Target, a DUF4258 domain-containing protein from the Terrabacteria group: MTREEVEMVLMNPQQVMVEDDVLVAQSKRGEGLLRVIFVEIGNTKRILTLYWTNQVNRYWQEETNER

Starting antibody Fv: VH: QVQLVQSGAEVKKPGSSVKVSCKASGGTSNEYIISWVRQAPGQGLEWMGWIFIVVGTPNYAQKFQGRVIITADESSNTAYMELNSLKSEDTAVYYCAKRDLGKSSYGRYSSGKYYGIWGQGTMVTVSS VL: DIVLTQTPLSLPVSLGDQASISCRSSQSLLNSRGINLLHWYLQKPGQSPKLLIYKASNRDSGVPDRFSGSGSGTDFTLKISRVEAEDLGVYFCSQTYDGPKLTFGAGTKLELK

Computed backbone of the complex, before any changes:
């Protein structure tokens, strides 16, 4: 996983999930998801952790279900 | 419900190492951190570091950098804390605590997101 | 680093008293979405810390309503409206504002006069 891939997901995520103070920027990558878990401190984003997972159904929010 | 069960008390000699385990059970999410916190007798709580269970990537407090090794086995939901080059000042109760990070469908008022679940503690005594 | 300063360090009480414990942070714990990332724990002798209040004012499940938390930014207060024997022990504030770094106050010992 390259620095450029991480920056792309943080700056241009396909989805952002909000879990109280924690956010998850995620984008599809290959057969799975690249997930970057971070917090916002002032105007900056601090990455807590990041990983790839093939568990798309577990984490991906289907936009057609949101109204 | 969710429990953290730690390995038993240990007595160690100076210069040796100790490895404490922390097994999580009863949870449904793997997006969590285990933090390790110690408490010397009559003292406050001192954070040592954390690990993200899914990836096994540790983060260490600067005071412990180079002496502590935190690892995880996601398949068994177990985290480990190893402290090397033990000194008498390392005598303490060692706790693990769980913080859920991402998606959590259980308990939306979730103490799990703010370290509501702690292990029972592991007493480590370092003496000659 | 975020420093949490608790006062008092020792609080002698009689059962039935109201008790008030202060936690002051060296920097604001209020994040950009309006969440105060300050929490309160009770540690009874021989036990692990137990979460009482999260996000400054939210009681954890099973915590009696005689416990209340208040404050924002840098100044926070835990109040007990009527102290019971089971409330004796050491109270810690803690913060989760600063990512991988976790900070605790020094503790306030609630004890009988």
């Amino acid at each position: 996983m390259t620095r450029e891939e991480v920056e792309m997901v943080l700056m241009n995520p396909q989805q952002v999930m909000v879990e109280d103070d924690v956010l998850v920027a995620q984008s599809k990558r290959g057969e799975g998801l690249l997930r970057v878990i971070f917090v916002e401190i002032g105007n900056t984003k601090r990455i807590l952790t990041l990983y790839w997972t093939n568990q798309v159904n577990r984490y991906w929010q289907e936009e057609t279900n949101e109204r | 419900q969710v429990q953290l069960v730690q390995s038993g008390a240990e007595v160690k000699k100076p210069g040796s190492s100790v490895k404490v385990s922390c097994k999580a059970s009863g949870g449904t999410s793997n997006e969590y951190i285990i933090s390790w916190v110690r408490q010397a007798p009559g003292q406050g709580l001192e954070w040592m570091g954390w690990i993200f269970i899914v990836v096994g990537t540790p983060n260490y407090a600067q005071k412990f950098q180079g002496r502590v090794i935190i690892t995880a086995d996601e398949s068994s939901n177990t985290a480990y804390m190893e402290l090397n080059s033990l000194k008498s000042e390392d005598t303490a109760v060692y706790y693990c605590a769980k913080r859920d990070l991402g998606k959590s469908s259980y308990g939306r008022y979730s103490s799990g997101k703010y370290y509501g679940i702690w292990g029972q503690g592991t007493m480590v005594t370092v003496s000659s | 680093d975020i420093v949490l300063t608790q006062t008092p360090l020792s609080l002698p009480v009689s059962l039935g008293d109201q008790a008030s414990i202060s936690c002051r942070s060296s920097q604001s714990l209020l994040n950009s979405r309006g969440i105060n990332l300050l929490h309160w724990y009770l540690q009874k002798p021989g036990q692990s810390p137990k979460l009482l209040i999260y996000k400054a004012s939210n009681r954890d499940s099973g915590v009696p309503d005689r416990f209340s938390g208040s404050g924002s930014g840098t100044d926070f207060t835990l109040k007990i409206s009527r102290v019971e024997a089971e409330d004796l022990g050491v109270y810690f504030c803690s913060q989760t504002y600063d990512g991988p770094k976790l900070t605790f106050g020094a503790g306030t010992k609630l004890e009988l006069k």

The target site combined an acidic loop (Glu19, Asp20, Asp21), strands bearing Ile37, Leu48, Thr49 and Tyr51, and a polar patch of Arg35, Arg58 and Tyr59. Numbering is sequential along each chain. All structures and effects here are model predictions, untested by experiment.

The first mutant paired heavy-chain Val55→Pro in CDR-H2 with Gly112→Ala in CDR-H3. Val55 had rested on target Tyr51, while Gly112 had no steady contact. Predicted affinity increased, making this the baseline. Pro55 touched both target Thr49 and Tyr51, and heavy-chain Thr57 gained a hydrogen bond to Thr49. Ala112 made no lasting contact. Proline may have stiffened the loop usefully, though the edits were not separated.

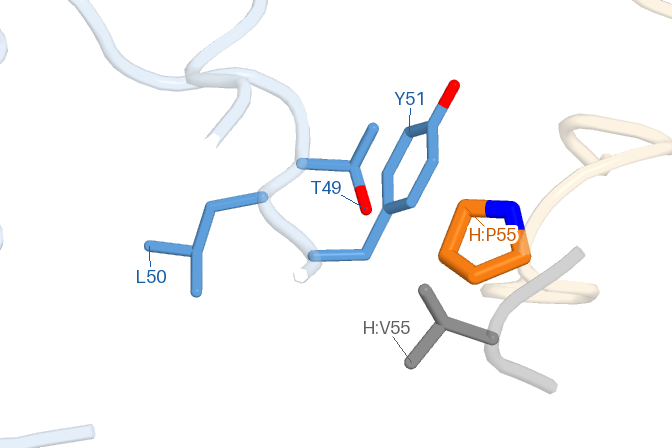
Heavy-chain Val55→Pro near target Thr49 and Tyr51, with the old side chain gray, the new one orange and the target blue. Throughout, dashed lines are the polar contacts of just the one model drawn; the discussion ignores those that don't recur across predictions.

Heavy-chain Arg99→Lys changed a CDR-H3 residue salt-bridged to target Asp21. The edit was predicted to strengthen binding and was kept. Lysine preserved the bridge, and light-chain Asn31 gained a hydrogen bond to the backbone of target Asp20. The smaller charged group perhaps let the acidic loop settle between the chains.

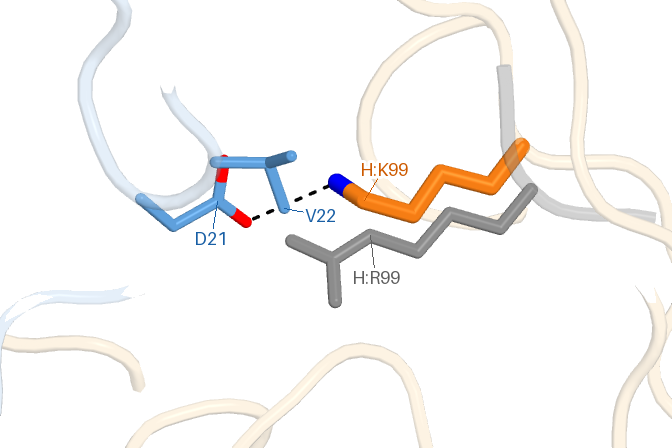
Heavy-chain Arg99→Lys beside target Asp21 and Val22.

Heavy-chain Pro55→Leu replaced the ring lying against target Thr49 and Tyr51. Predicted affinity decreased sharply. Leucine reached only Tyr51, and heavy-chain Thr57 lost hold of Thr49, suggesting that proline's shape mattered more than hydrophobic bulk.

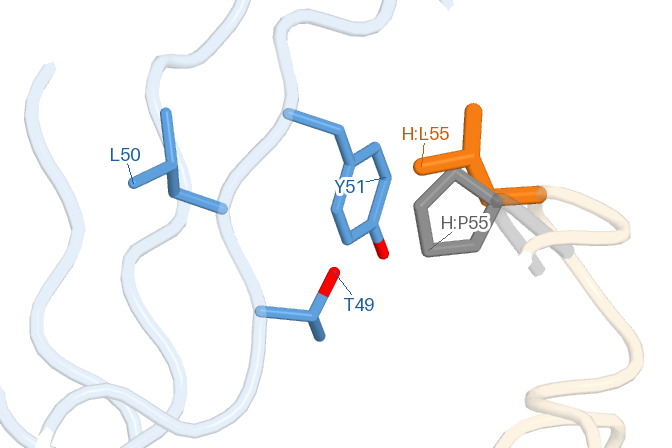
Heavy-chain Pro55→Leu near target Thr49 and Tyr51.

Heavy-chain Pro55→Val and Lys99→Arg restored the original residues facing target Thr49 and Tyr51, and Asp21, respectively. The pair was predicted to weaken binding greatly. Arginine still bridged to Asp21, but the pose shifted and both Val55 and heavy-chain Thr57 lacked contact with Thr49. Ala112 evidently could not sustain the earlier gains alone.

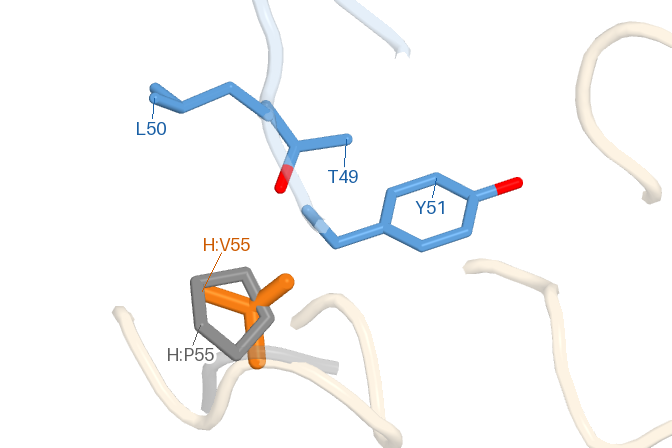
Heavy-chain Pro55→Val near target Thr49 and Tyr51, with the old binder overlaid on the new pose.

Next came light-chain Ser32→His in CDR-L1 and Lys55→His in CDR-L2. Ser32 had grazed target Glu40, and Lys55 had formed a salt bridge with Asp20. The combination was predicted to be harmful. His32 hydrogen-bonded to Glu40, but His55 made no steady contact, and light-chain Asn31 and Ile35 released Asp20. A shorter, mostly neutral histidine probably could not replace lysine there.

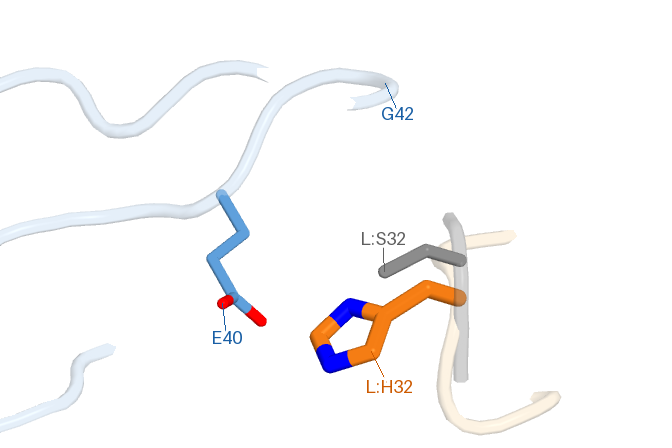
Light-chain Ser32→His beside target Glu40 and Gly42.

Heavy-chain Glu31→Asp in CDR-H1 and Val54→Pro in CDR-H2 arrived with light-chain Asp60→Ala. Glu31 had bridged to target Arg35 and touched Tyr59, Val54 had leaned on Tyr51, and Asp60 had no stable contact. The trio was predicted to boost binding and became the baseline. Asp31 paired with both Arg35 and Arg58 and hydrogen-bonded to Tyr59, Pro54 stayed on Tyr51, and Ala60 remained uninvolved. The richer polar network may have outweighed the loss of Thr49 contacts from heavy-chain Pro55 and Thr57, but no edit was isolated.

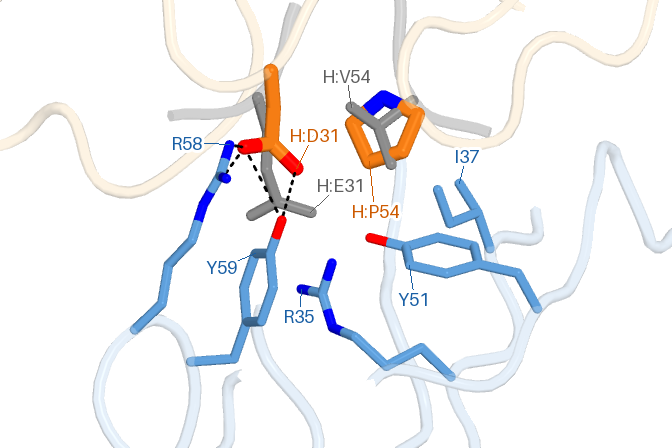
Heavy-chain Glu31→Asp and Val54→Pro among target Arg35, Tyr51, Arg58 and Tyr59.

Light-chain Asn31→Ser altered a residue hydrogen-bonded to the backbone of target Asp20. Predicted affinity decreased. Serine, presumably too short, lost that bond, and light-chain Arg33 and heavy-chain Gly102 each lost a bond to the same loop.

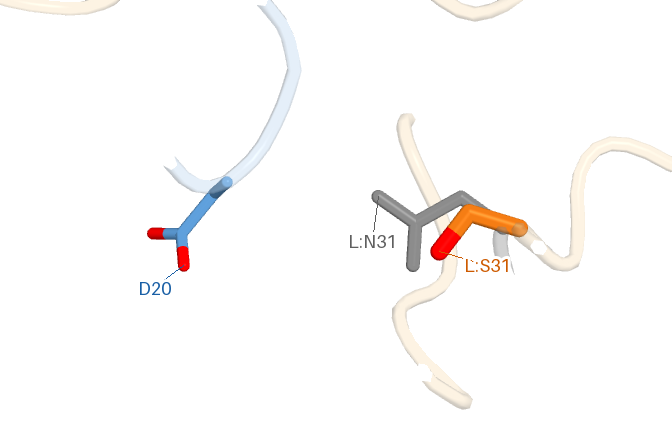
Light-chain Asn31→Ser beside target Asp20.

Light-chain Arg33→Gly removed a side chain that had covered target Val18 and hydrogen-bonded to the Glu19 and Asp20 backbone. This was predicted to diminish binding severely. Glycine held nothing, the pose moved, and other contacts with the acidic loop disappeared. Arginine's long stem and multiple donors seemed to have anchored it.

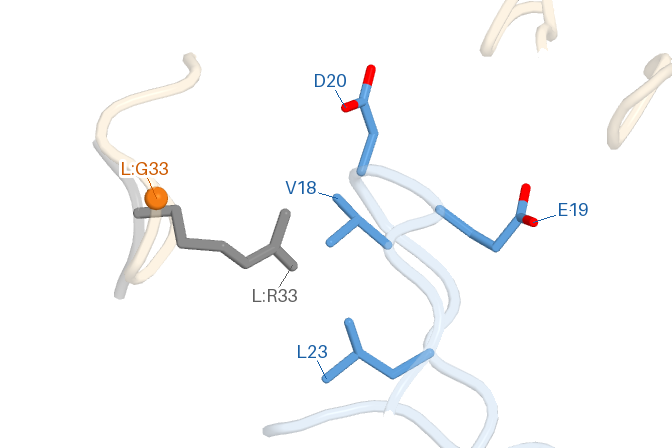
Light-chain Arg33→Gly near target Val18, Glu19, Asp20 and Leu23.

Another mutant combined heavy-chain Phe52→Ser in CDR-H2 with Ser104→Leu and Lys113→Leu in CDR-H3. Phe52 had sat on target Ile37, Leu48 and Thr49, Ser104 had no steady partner, and Lys113 had paired with Glu19. Predicted affinity fell steeply. In a shifted pose, Ser52 only brushed the strands, Leu104 skimmed target Met17 and Gln61, and Leu113 lost contact. Losing the aromatic ring, the salt bridge or both could explain it.

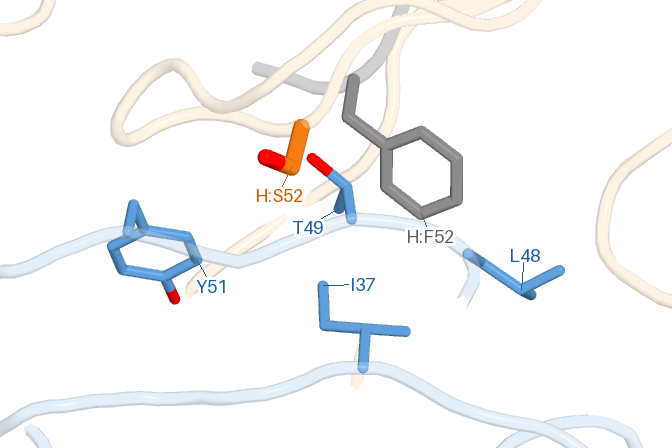
Heavy-chain Phe52→Ser over target Ile37, Leu48, Thr49 and Tyr51.

Light-chain Tyr97→Lys changed a CDR-L3 residue hydrogen-bonded to the backbone of target Gly42. It was predicted to be very harmful. Lysine hardly reached target Glu40, so a flexible cation was apparently a poor substitute for the rigid, polar ring.

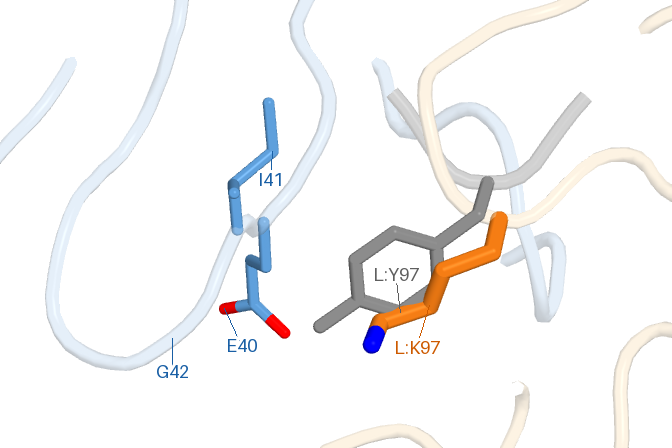
Light-chain Tyr97→Lys near target Glu40, Ile41 and Gly42.

Heavy-chain Lys99→Tyr revisited the partner of target Asp21. Binding was predicted to weaken greatly, and no reliable pose emerged. Since both lysine and arginine had formed the bridge, the lost charge and added ring were plausible causes.

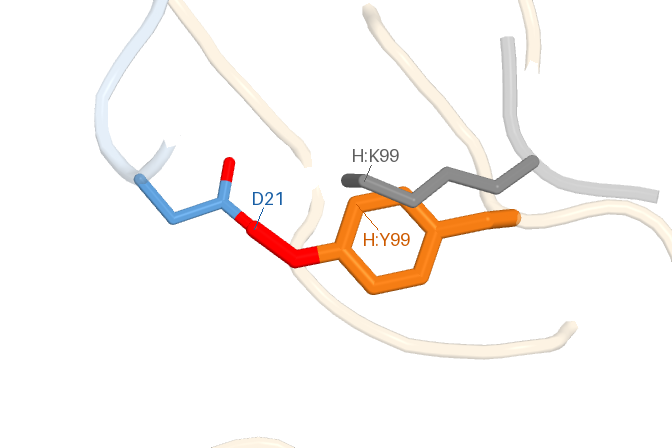
Heavy-chain Lys99→Tyr beside target Asp21.

Heavy-chain Gly102→Asp and Tyr114→Thr both fell in CDR-H3. Gly102 had bonded through its backbone to target Glu19, and Tyr114 had packed against and hydrogen-bonded to Asp20. Predicted affinity dropped substantially. Asp102 scarcely met Glu19, Thr114 lost contact, and heavy-chain Lys113 lost its salt bridge. Charge repulsion and threonine's short reach may both have contributed.

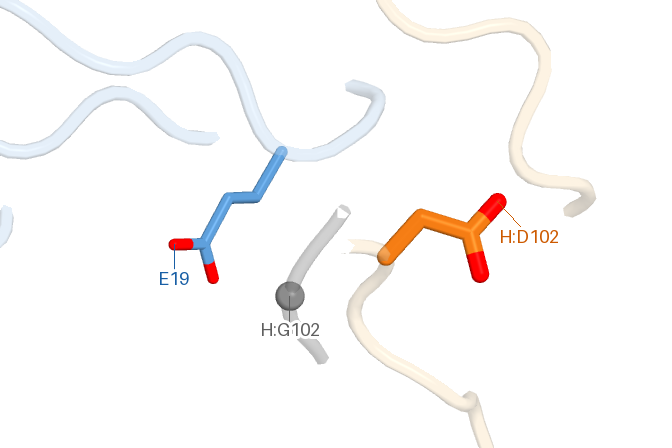
Heavy-chain Gly102→Asp beside target Glu19.

Heavy-chain Asn30→Ser and Gly102→Tyr were tried with light-chain Arg33→Lys. Asn30 had made a backbone hydrogen bond with target Arg58, Gly102 another with Glu19, and Arg33 had gripped Val18 through Asp20. The set was predicted to diminish binding drastically. Without a trustworthy pose, crowding by Tyr102 or lysine's poorer hydrogen bonding remained guesses.

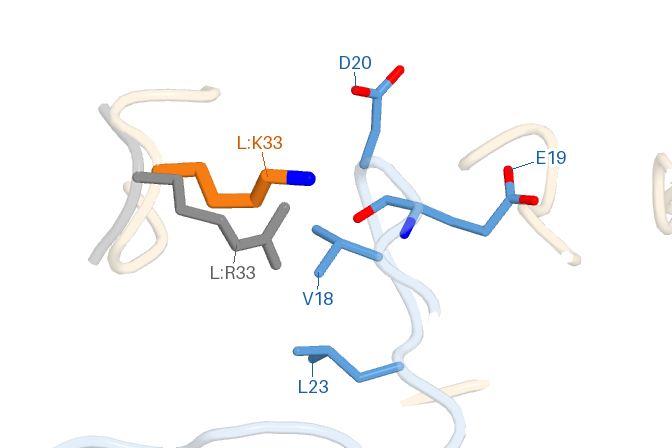
Light-chain Arg33→Lys near target Val18, Glu19, Asp20 and Leu23, with the mutant overlaid on the earlier pose.

Heavy-chain Pro55→Leu and Lys113→Arg were joined by light-chain Ser32→Leu. The old residues had, respectively, touched target Tyr51, bridged to Glu19 and hydrogen-bonded to Glu40. Predicted affinity decreased greatly, and the placement was uncertain. Leu55 had already fared badly alone, and Leu32 could offer no side-chain hydrogen bond, so the result said little about Arg113.

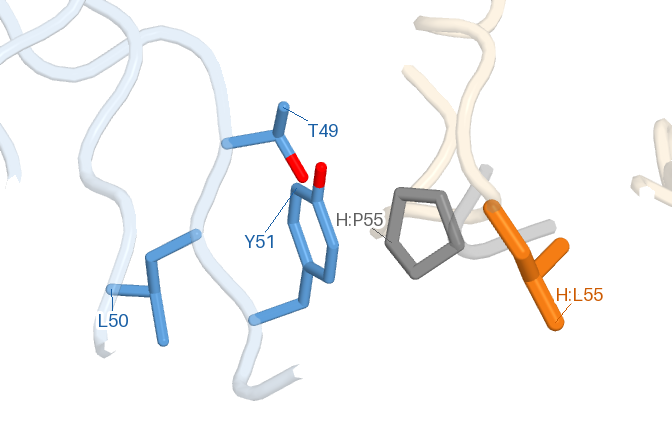
Heavy-chain Pro55→Leu near target Thr49, Leu50 and Tyr51.

Heavy-chain Leu101→Gln accompanied light-chain Leu37→Arg and Asp98→Asn. Leu101 had lightly touched target Val22, Leu37 had lain against Asp20 and Asp21, and Asp98 had a backbone hydrogen bond with Arg46. These edits were predicted to be highly harmful. No dependable pose was available to explain why, although Arg37 may have been too bulky despite its complementary charge.

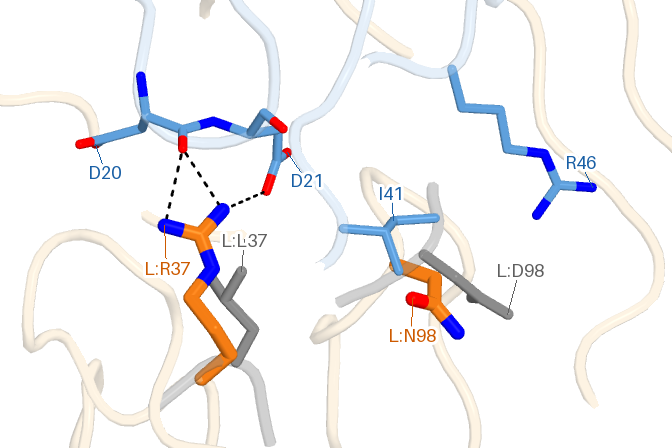
Light-chain Leu37→Arg and Asp98→Asn near target Asp20, Asp21, Ile41 and Arg46.

The best design carried heavy-chain Glu31→Asp, Val54→Pro, Val55→Pro, Arg99→Lys and Gly112→Ala, plus light-chain Asp60→Ala. It had a confidently modelled interface and much higher predicted affinity than the start.

Final sequence: VH: QVQLVQSGAEVKKPGSSVKVSCKASGGTSNDYIISWVRQAPGQGLEWMGWIFIPPGTPNYAQKFQGRVIITADESSNTAYMELNSLKSEDTAVYYCAKKDLGKSSYGRYSSAKYYGIWGQGTMVTVSS VL: DIVLTQTPLSLPVSLGDQASISCRSSQSLLNSRGINLLHWYLQKPGQSPKLLIYKASNRASGVPDRFSGSGSGTDFTLKISRVEAEDLGVYFCSQTYDGPKLTFGAGTKLELK

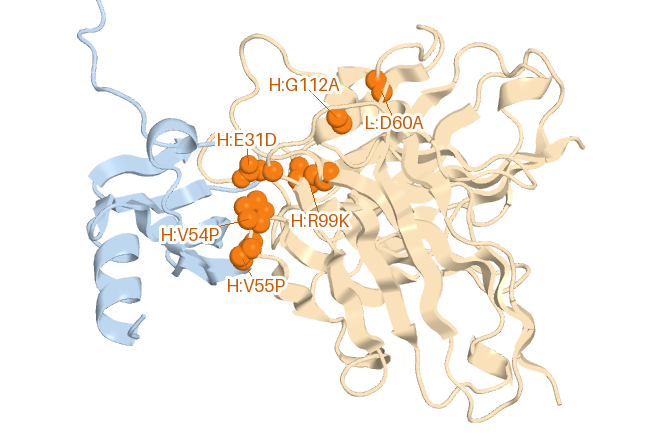
The final complex, with the target pale blue, the binder pale orange and changed side chains as orange spheres.

Overall, the predictions favored surrounding the target's acidic loop with cations and hydrogen-bond donors: heavy-chain Lys99 for Asp21, heavy-chain Lys113 for Glu19, light-chain Lys55 and heavy-chain Tyr114 for Asp20, and light-chain Asn31 and Arg33 for the backbone. On the target's strands they favored aromatic heavy-chain Phe52, with compact Pro54 and Pro55 against Tyr51. At the edges, heavy-chain Asp31 suited target Arg35 and Arg58, and light-chain Tyr97 suited target Gly42.

Single edits argued against leucine at heavy-chain 55, tyrosine at heavy-chain 99, shortening light-chain Asn31 or Arg33, and lysine at light-chain 97. Combined edits suggested, less firmly, avoiding any side chain at heavy-chain Gly102, a small residue in place of Phe52, or the loss of positive charge around the acidic loop.